Minibinder design against a viral HNH homing endonuclease

The target was a viral HNH homing endonuclease, or possibly one domain of it. The site was a patch of strands and loops near its N-terminus, faced by two helices of a 70-residue minibinder.

Target sequence: MLEIWKPVVDEKAQSRYAISNLGRVFDLVKLCYLNGSDNGAGYKIVGLQRKDKSNVAMRYIHRLVALHFIDNPDKLPQVGHKDHNRENNKKENLYWTTPKQNTADGIRDGKINAKKRPNTKKLSKSQICDIALLSTEGYGVNEIAQKLGFSRTTISSVFNGRSNWELFSFALEEINSLK

Starting binder: MSKEEEKPFEKFLEELEKAIKRVSSSNLSKEKKKEILRILAVLVMNLYKFNPEKFEEIEKDIEEVRKKLQ

A model of the two together, with the target as the first chain:
Amino acid sequence: MLEIWKPVVDEKAQSRYAISNLGRVFDLVKLCYLNGSDNGAGYKIVGLQRKDKSNVAMRYIHRLVALHFIDNPDKLPQVGHKDHNRENNKKENLYWTTPKQNTADGIRDGKINAKKRPNTKKLSKSQICDIALLSTEGYGVNEIAQKLGFSRTTISSVFNGRSNWELFSFALEEINSLK
Amino acid sequence: MSKEEEKPFEKFLEELEKAIKRVSSSNLSKEKKKEILRILAVLVMNLYKFNPEKFEEIEKDIEEVRKKLQ
Repeated sequence: MLEIWKPVVDEKAQSRYAISNLGRVFDLVKLCYLNGSDNGAGYKIVGLQRKDKSNVAMRYIHRLVALHFIDNPDKLPQVGHKDHNRENNKKENLYWTTPKQNTADGIRDGKINAKKRPNTKKLSKSQICDIALLSTEGYGVNEIAQKLGFSRTTISSVFNGRSNWELFSFALEEINSLK
Repeated sequence: MSKEEEKPFEKFLEELEKAIKRVSSSNLSKEKKKEILRILAVLVMNLYKFNPEKFEEIEKDIEEVRKKLQ
């Protein structure tokens, strides 16, 4: 597949980045790729320098690819992965979808597994991101607990800031900022 | 496309032209410089295809960098 490059168009980011249909991000000022980091749920994110020179604008690579390479006439808010590999951000693997459908596709295909809980309260970054994603889809504590196989108390503790709140708040802010 | 979107596009083109001129003097390996120049050439083809005078000027700049990397 031939790699195609386009300027990144972003309301807050400096006009210095390019995005490819293979999910690569290039910085024209530094003459280097942005490799991205894992947000704890397997999604690759990059930090783009802002026009106002404040902190970086965090962006999901899969959303950058979809915004630049995949038409969205129905203005759907989220981007899903066809092979359920959140690191595979090639254009052909991505599609525009809704929060409810994106989560339903993941659950239906076995990518969101409910596991028997050990006697520990600490959640993995992946689990926290799944909770945050379902919260942005409008599911309540009871529904999230049922879908992911956790107790209602465990989910409530995440929302109330007694467990993993800092990571959950970060994940929720990043999910909402990328819609 | 709005005027505000046109301004970021013009700013990107300025950064692209600066990047082409800076590739040869960067402290990167020759192989990385060649790879970067390929990316920049793809961007030039995409962005200047409807402005033949500017396209020709920038292609000349790219070719000069290519010769320095031989």

All structures and binding effects here are computed predictions, not measurements. Each round made substitutions in the incumbent, the best binder so far, and was judged against it.

Round 1. Phe12→His + Arg66→Phe changed a helix 1 ring that lay against target Pro7, Ser15, Arg16 and Leu28, and a helix 3 residue without steady contact. Together they appeared to strongly disfavor predicted binding. His12 hydrogen-bonded to the target's Val8 backbone but left Arg16 and Leu28, perhaps a poor trade of nonpolar cover for polarity. Phe66 made no lasting contact.

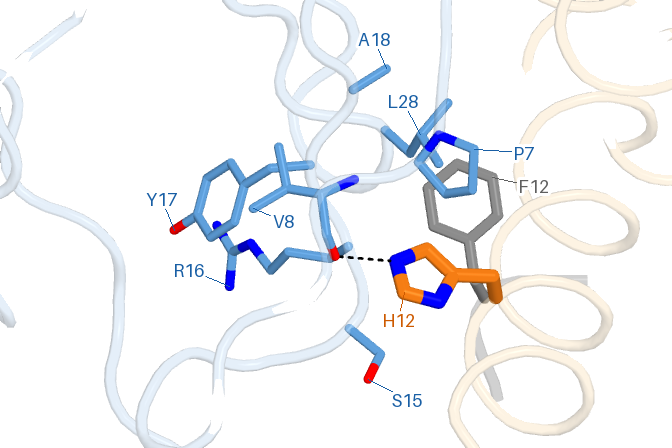
Phe12→His near target Pro7, Val8, Ser15 and Leu28, with the old side chain gray, the new one orange and target residues blue. Only one of the repeated predictions is pictured each time, with dashes for its possible hydrogen bonds; the discussion ignores those that don't recur across predictions.

Round 2. Val23→Ile + Leu40→Gln replaced residues that grazed target Leu31 and Leu28, respectively. The variant lost much of its predicted affinity. It could not be placed reliably, so no contacts explained the loss.

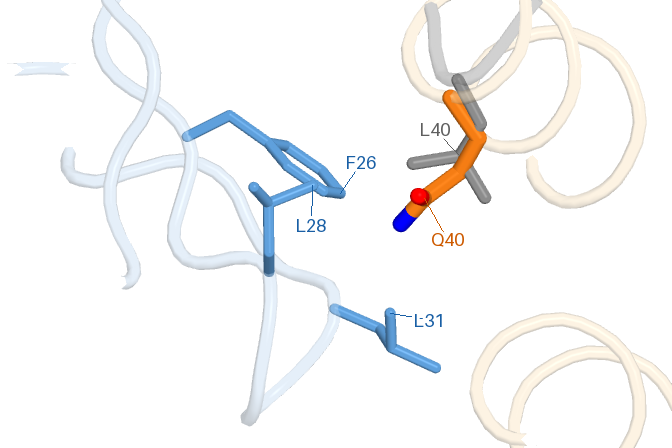
Leu40→Gln near target Phe26, Leu28 and Leu31.

Round 3. Leu43→Val shortened a helix 2 side chain resting on target Trp5, Lys6 and Ala18. Checked in silico, it looked like a downgrade. Val43 touched Trp5 and Pro7 instead; its β-branched shape may have suited this spot poorly.

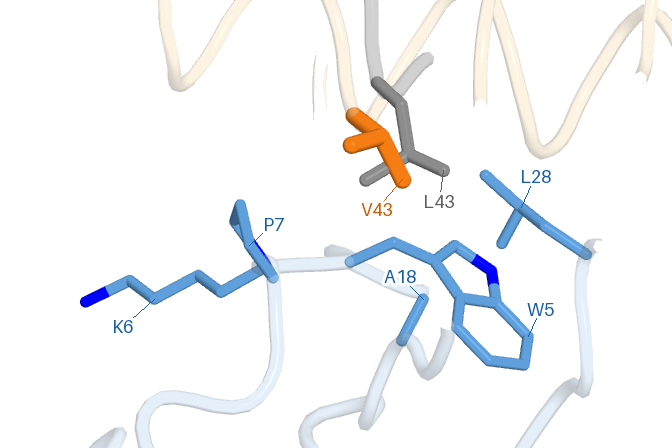
Leu43→Val near target Trp5, Lys6, Pro7 and Ala18.

Round 4. Val42→Gly + Leu43→Ser trimmed two residues in contact with target Trp5. Of incumbent and variant, the better predicted binder was the variant, which was carried forward. Both new residues only brushed the target, while binder Phe9 reached target Pro7 and binder Leu40 settled on target Leu28. Less bulk may have let the helices seat differently, though neither substitution was tested alone.

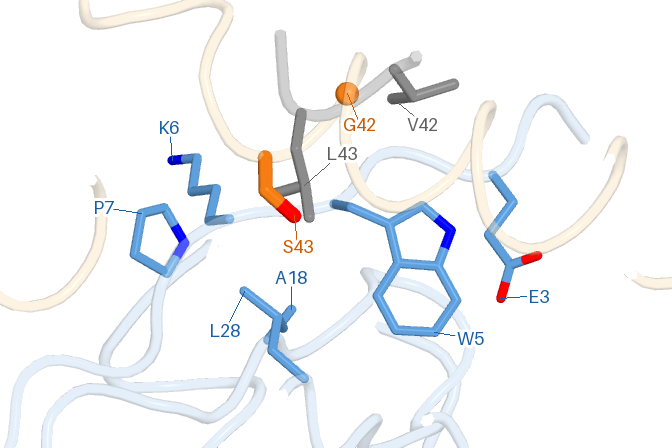
Val42→Gly + Leu43→Ser near target Trp5, Lys6, Pro7 and Ala18.

Round 5. Glu35→Val replaced a helix 2 residue that lay against target Tyr33 and hydrogen-bonded to it. In the prediction, the variant fell far short of the incumbent. Val35 scarcely reached Tyr33, suggesting that glutamate's length and carboxylate mattered here.

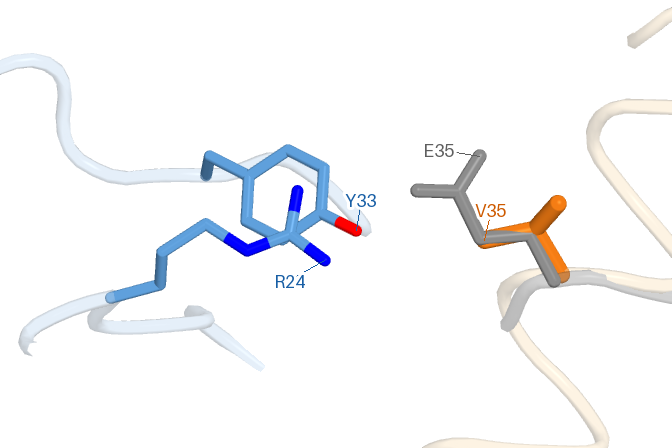
Glu35→Val near target Arg24 and Tyr33.

Round 6. Glu15→Thr + Leu40→Phe + Asn46→Ser changed a residue skimming target Ser15, Arg16, Leu28 and Val29, one resting on Leu28, and one grazing Lys6. With these introduced, predicted binding improved, and all three were kept. Thr15 hydrogen-bonded to the target's Ser15 backbone and leaned on Arg16, Phe40 stayed on Leu28, and Ser46 remained marginal. The new bond plausibly helped, but the credit could not be divided.

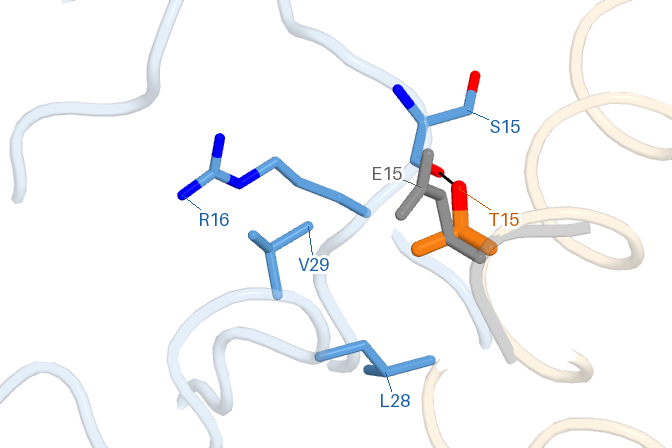
Glu15→Thr near target Ser15, Arg16, Leu28 and Val29.

Round 7. Phe12→Tyr + Phe40→Tyr added hydroxyls to two rings on target Leu28, the first also touching Pro7 and Ser15. The pair appeared to disfavor modelled binding, and the incumbent stayed. Tyr12 kept its contacts and added target Arg16, but Tyr40 lost steady contact and binder Thr15 lost its hydrogen bond. A hydroxyl may have fitted poorly at position 40.

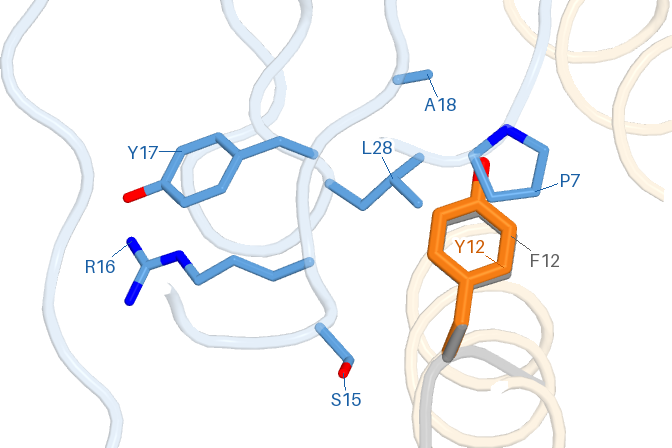
Phe12→Tyr near target Pro7, Ser15, Arg16 and Leu28.

Round 8. Leu16→Phe + Glu35→Gln + Phe40→Tyr altered two contacts with target Leu28 and the one bonded to Tyr33. The variant's predicted affinity dropped sharply. Phe16 still met Leu28, Gln35 kept the hydrogen bond without the packing, and Tyr40 again disengaged. Thinner packing at both spots was a possible cause.

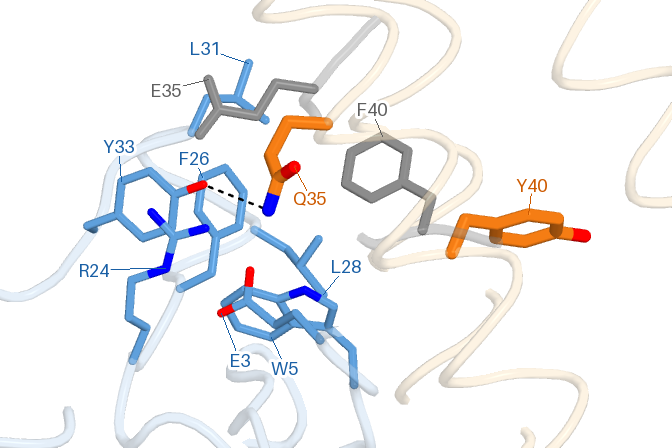
Glu35→Gln + Phe40→Tyr near target Arg24, Phe26, Leu28 and Tyr33.

Round 9. Leu16→Lys + Ile39→Ser + Ser43→Trp changed a contact with target Leu28, a residue spanning Trp5, Phe26 and Tyr33, and a light contact around Trp5. In silico, this looked like a major downgrade. No dependable pose emerged; making two hydrophobic contacts polar while adding bulk could have disrupted the fit.

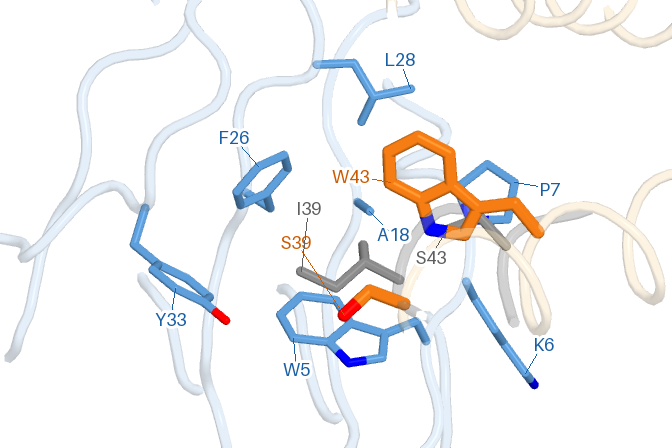
Ile39→Ser + Ser43→Trp near target Trp5, Phe26 and Tyr33, with the variant laid onto the earlier design's pose.

Round 10. Phe12→Gln + Ser43→Leu + Ser46→Pro replaced the ring on target Pro7, Ser15 and Leu28, and two serines brushing Lys6 and Pro7. Of the two designs, the incumbent was the better predicted binder. Leu43 packed broadly, but Gln12 retained only Pro7 and Pro46 had no steady contact. Losing the ring, or straining helix 2 with proline, may have been responsible.

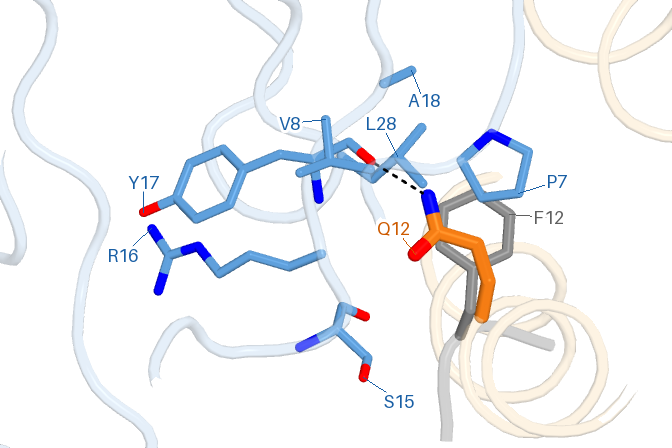
Phe12→Gln near target Pro7, Ser15 and Leu28.

Round 11. Ile39→Met + Leu47→Met changed the residue across target Trp5, Phe26 and Tyr33, and one on Pro7. The variant was predicted to underperform the incumbent by a wide margin. Met47 kept Pro7, but Met39 lost Tyr33, and binder Phe40 shifted from target Leu28 to Phe26. Flexible methionine may have braced the aromatic patch less well than isoleucine.

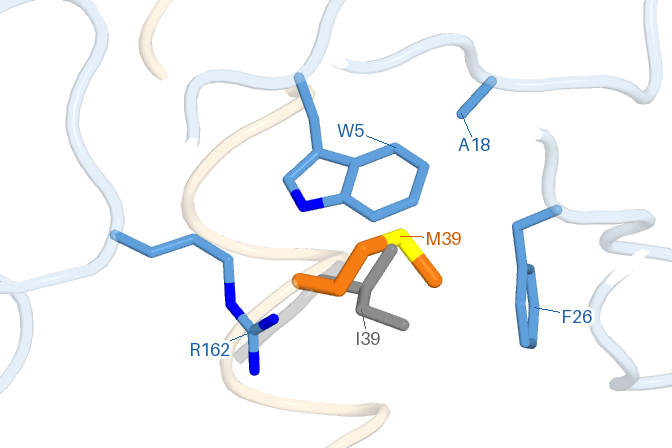
Ile39→Met near target Trp5, Ala18 and Phe26, with the old binder laid onto the new pose.

Round 12. Ala19→Lys enlarged a helix 1 residue sitting on target Leu28. Once it was introduced, predicted binding declined steeply. Lys19 added contacts with target Val29 and Leu31, including a hydrogen bond to the Val29 backbone, yet binder Thr15 lost its hold on target Ser15 and Arg16. The long, charged side chain probably displaced the helix.

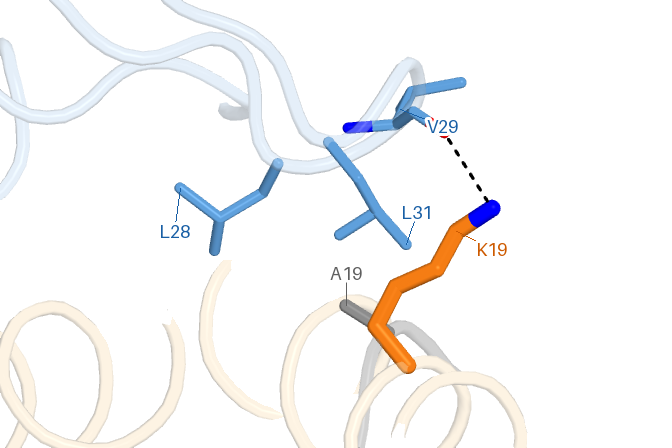
Ala19→Lys near target Leu28, Val29 and Leu31.

Round 13. Phe12→Gly + Thr15→Gln + Ser43→Val replaced the ring on target Pro7, Ser15 and Leu28, the hydrogen-bond partner of Ser15, and a light contact around Trp5. Together they appeared to weigh heavily against predicted binding. Gly12 only grazed Ser15, Gln15 kept Arg16 without the bond, and Val43 touched Pro7. Helix 1 had likely lost much of its grip.

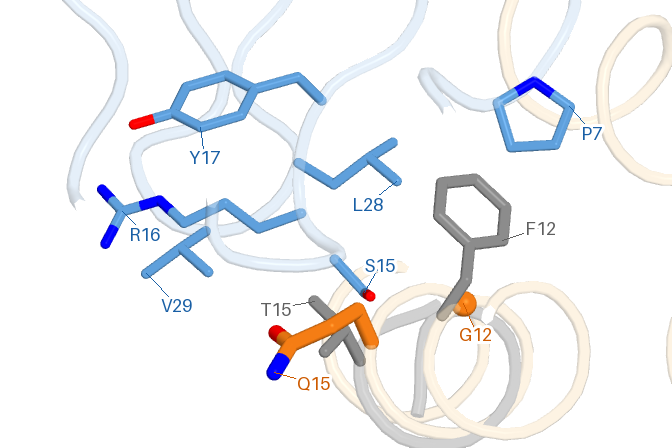
Phe12→Gly + Thr15→Gln near target Pro7, Ser15, Arg16 and Leu28.

Round 14. Lys32→Tyr changed a helix 2 residue that just reached target Tyr33. The variant roughly kept its predicted affinity and was not adopted. Tyr32 hydrogen-bonded to the target's Leu31 backbone, but such a peripheral bond may merely have replaced one with water.

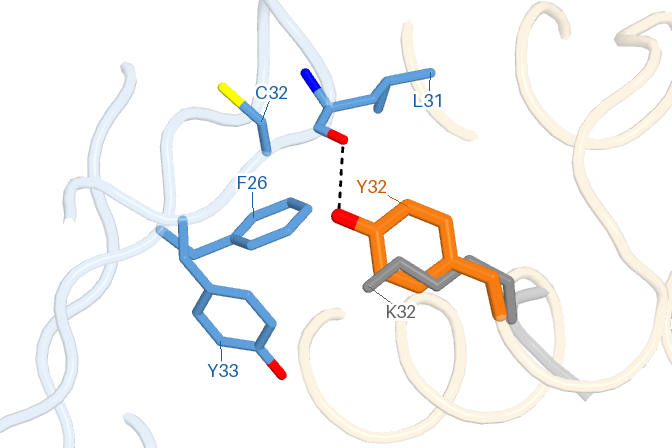
Lys32→Tyr near target Leu31, Cys32 and Tyr33.

Round 15. Phe12→Tyr, this time alone, modified the ring on target Pro7, Ser15 and Leu28. Checked in silico, it looked like a wash, and Phe12 stayed. Tyrosine preserved all three contacts, which pointed to Tyr40 as the likelier liability in round 7.

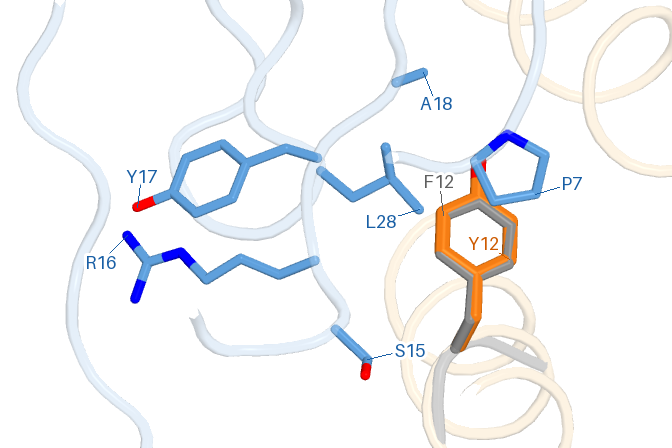
Phe12→Tyr near target Pro7, Ser15 and Leu28.

Round 16. Pro8→Ile replaced a helix 1 residue whose backbone hydrogen-bonded to target Ser15. Of the two designs, the variant was the better predicted binder and became the incumbent. Ile8 kept that bond and packed against target Val9, while binder Glu4 gained a salt bridge to target Lys51. Added hydrophobic contact and a helix freed of proline may both have helped.

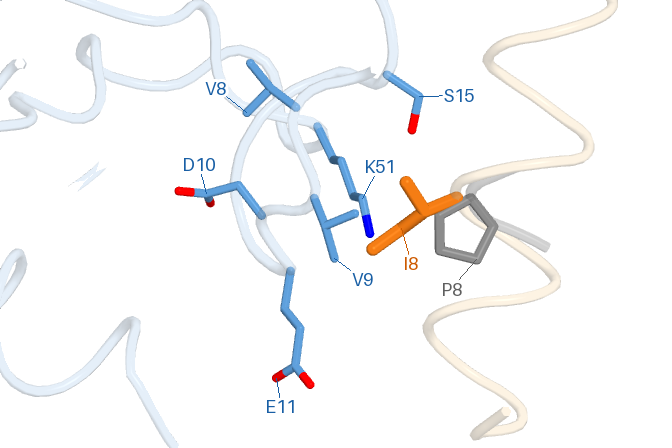
Pro8→Ile near target Val9, Ser15 and Lys51.

The best design carried Pro8→Ile + Glu15→Thr + Leu40→Phe + Val42→Gly + Leu43→Ser + Asn46→Ser. It was predicted to bind far better than the starting binder, with a confidently modelled interface.

Final binder: MSKEEEKIFEKFLETLEKAIKRVSSSNLSKEKKKEILRIFAGSVMSLYKFNPEKFEEIEKDIEEVRKKLQ

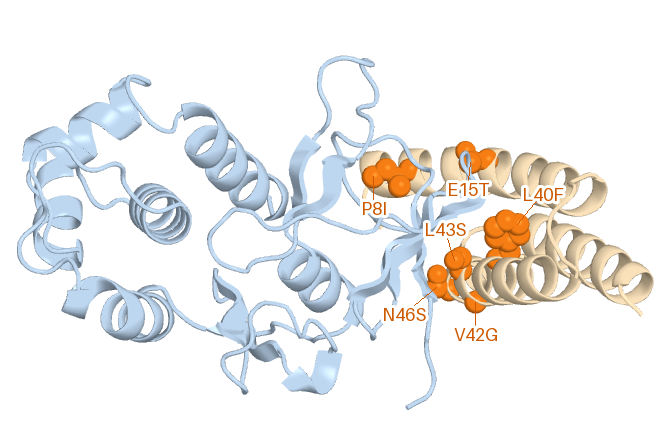
The final complex, with the target pale blue, the binder pale orange and side chains that differ from the start as orange spheres.

The predictions favored hydrophobic cover of target Leu28 by binder Phe12, Leu16, a small Ala19 and Phe40, with tyrosine tolerated at 12. They also favored binder Ile39 across target Trp5, Phe26 and Tyr33, Ile8 on target Val9, and small residues together at binder positions 42 and 43. The preferred polar contacts joined binder Glu35 to target Tyr33 and binder Thr15 to the target's Ser15 backbone.

The clearest binder choices to avoid, each tested alone, were lysine at 19, valine at 35 and valine in place of Leu43. Histidine, glutamine or glycine at 12, serine or methionine at 39, and glutamine or tyrosine at 40 were disfavored only in combinations, so those cautions were less certain. Extra contacts did not ensure better predicted binding, especially when existing ones were lost.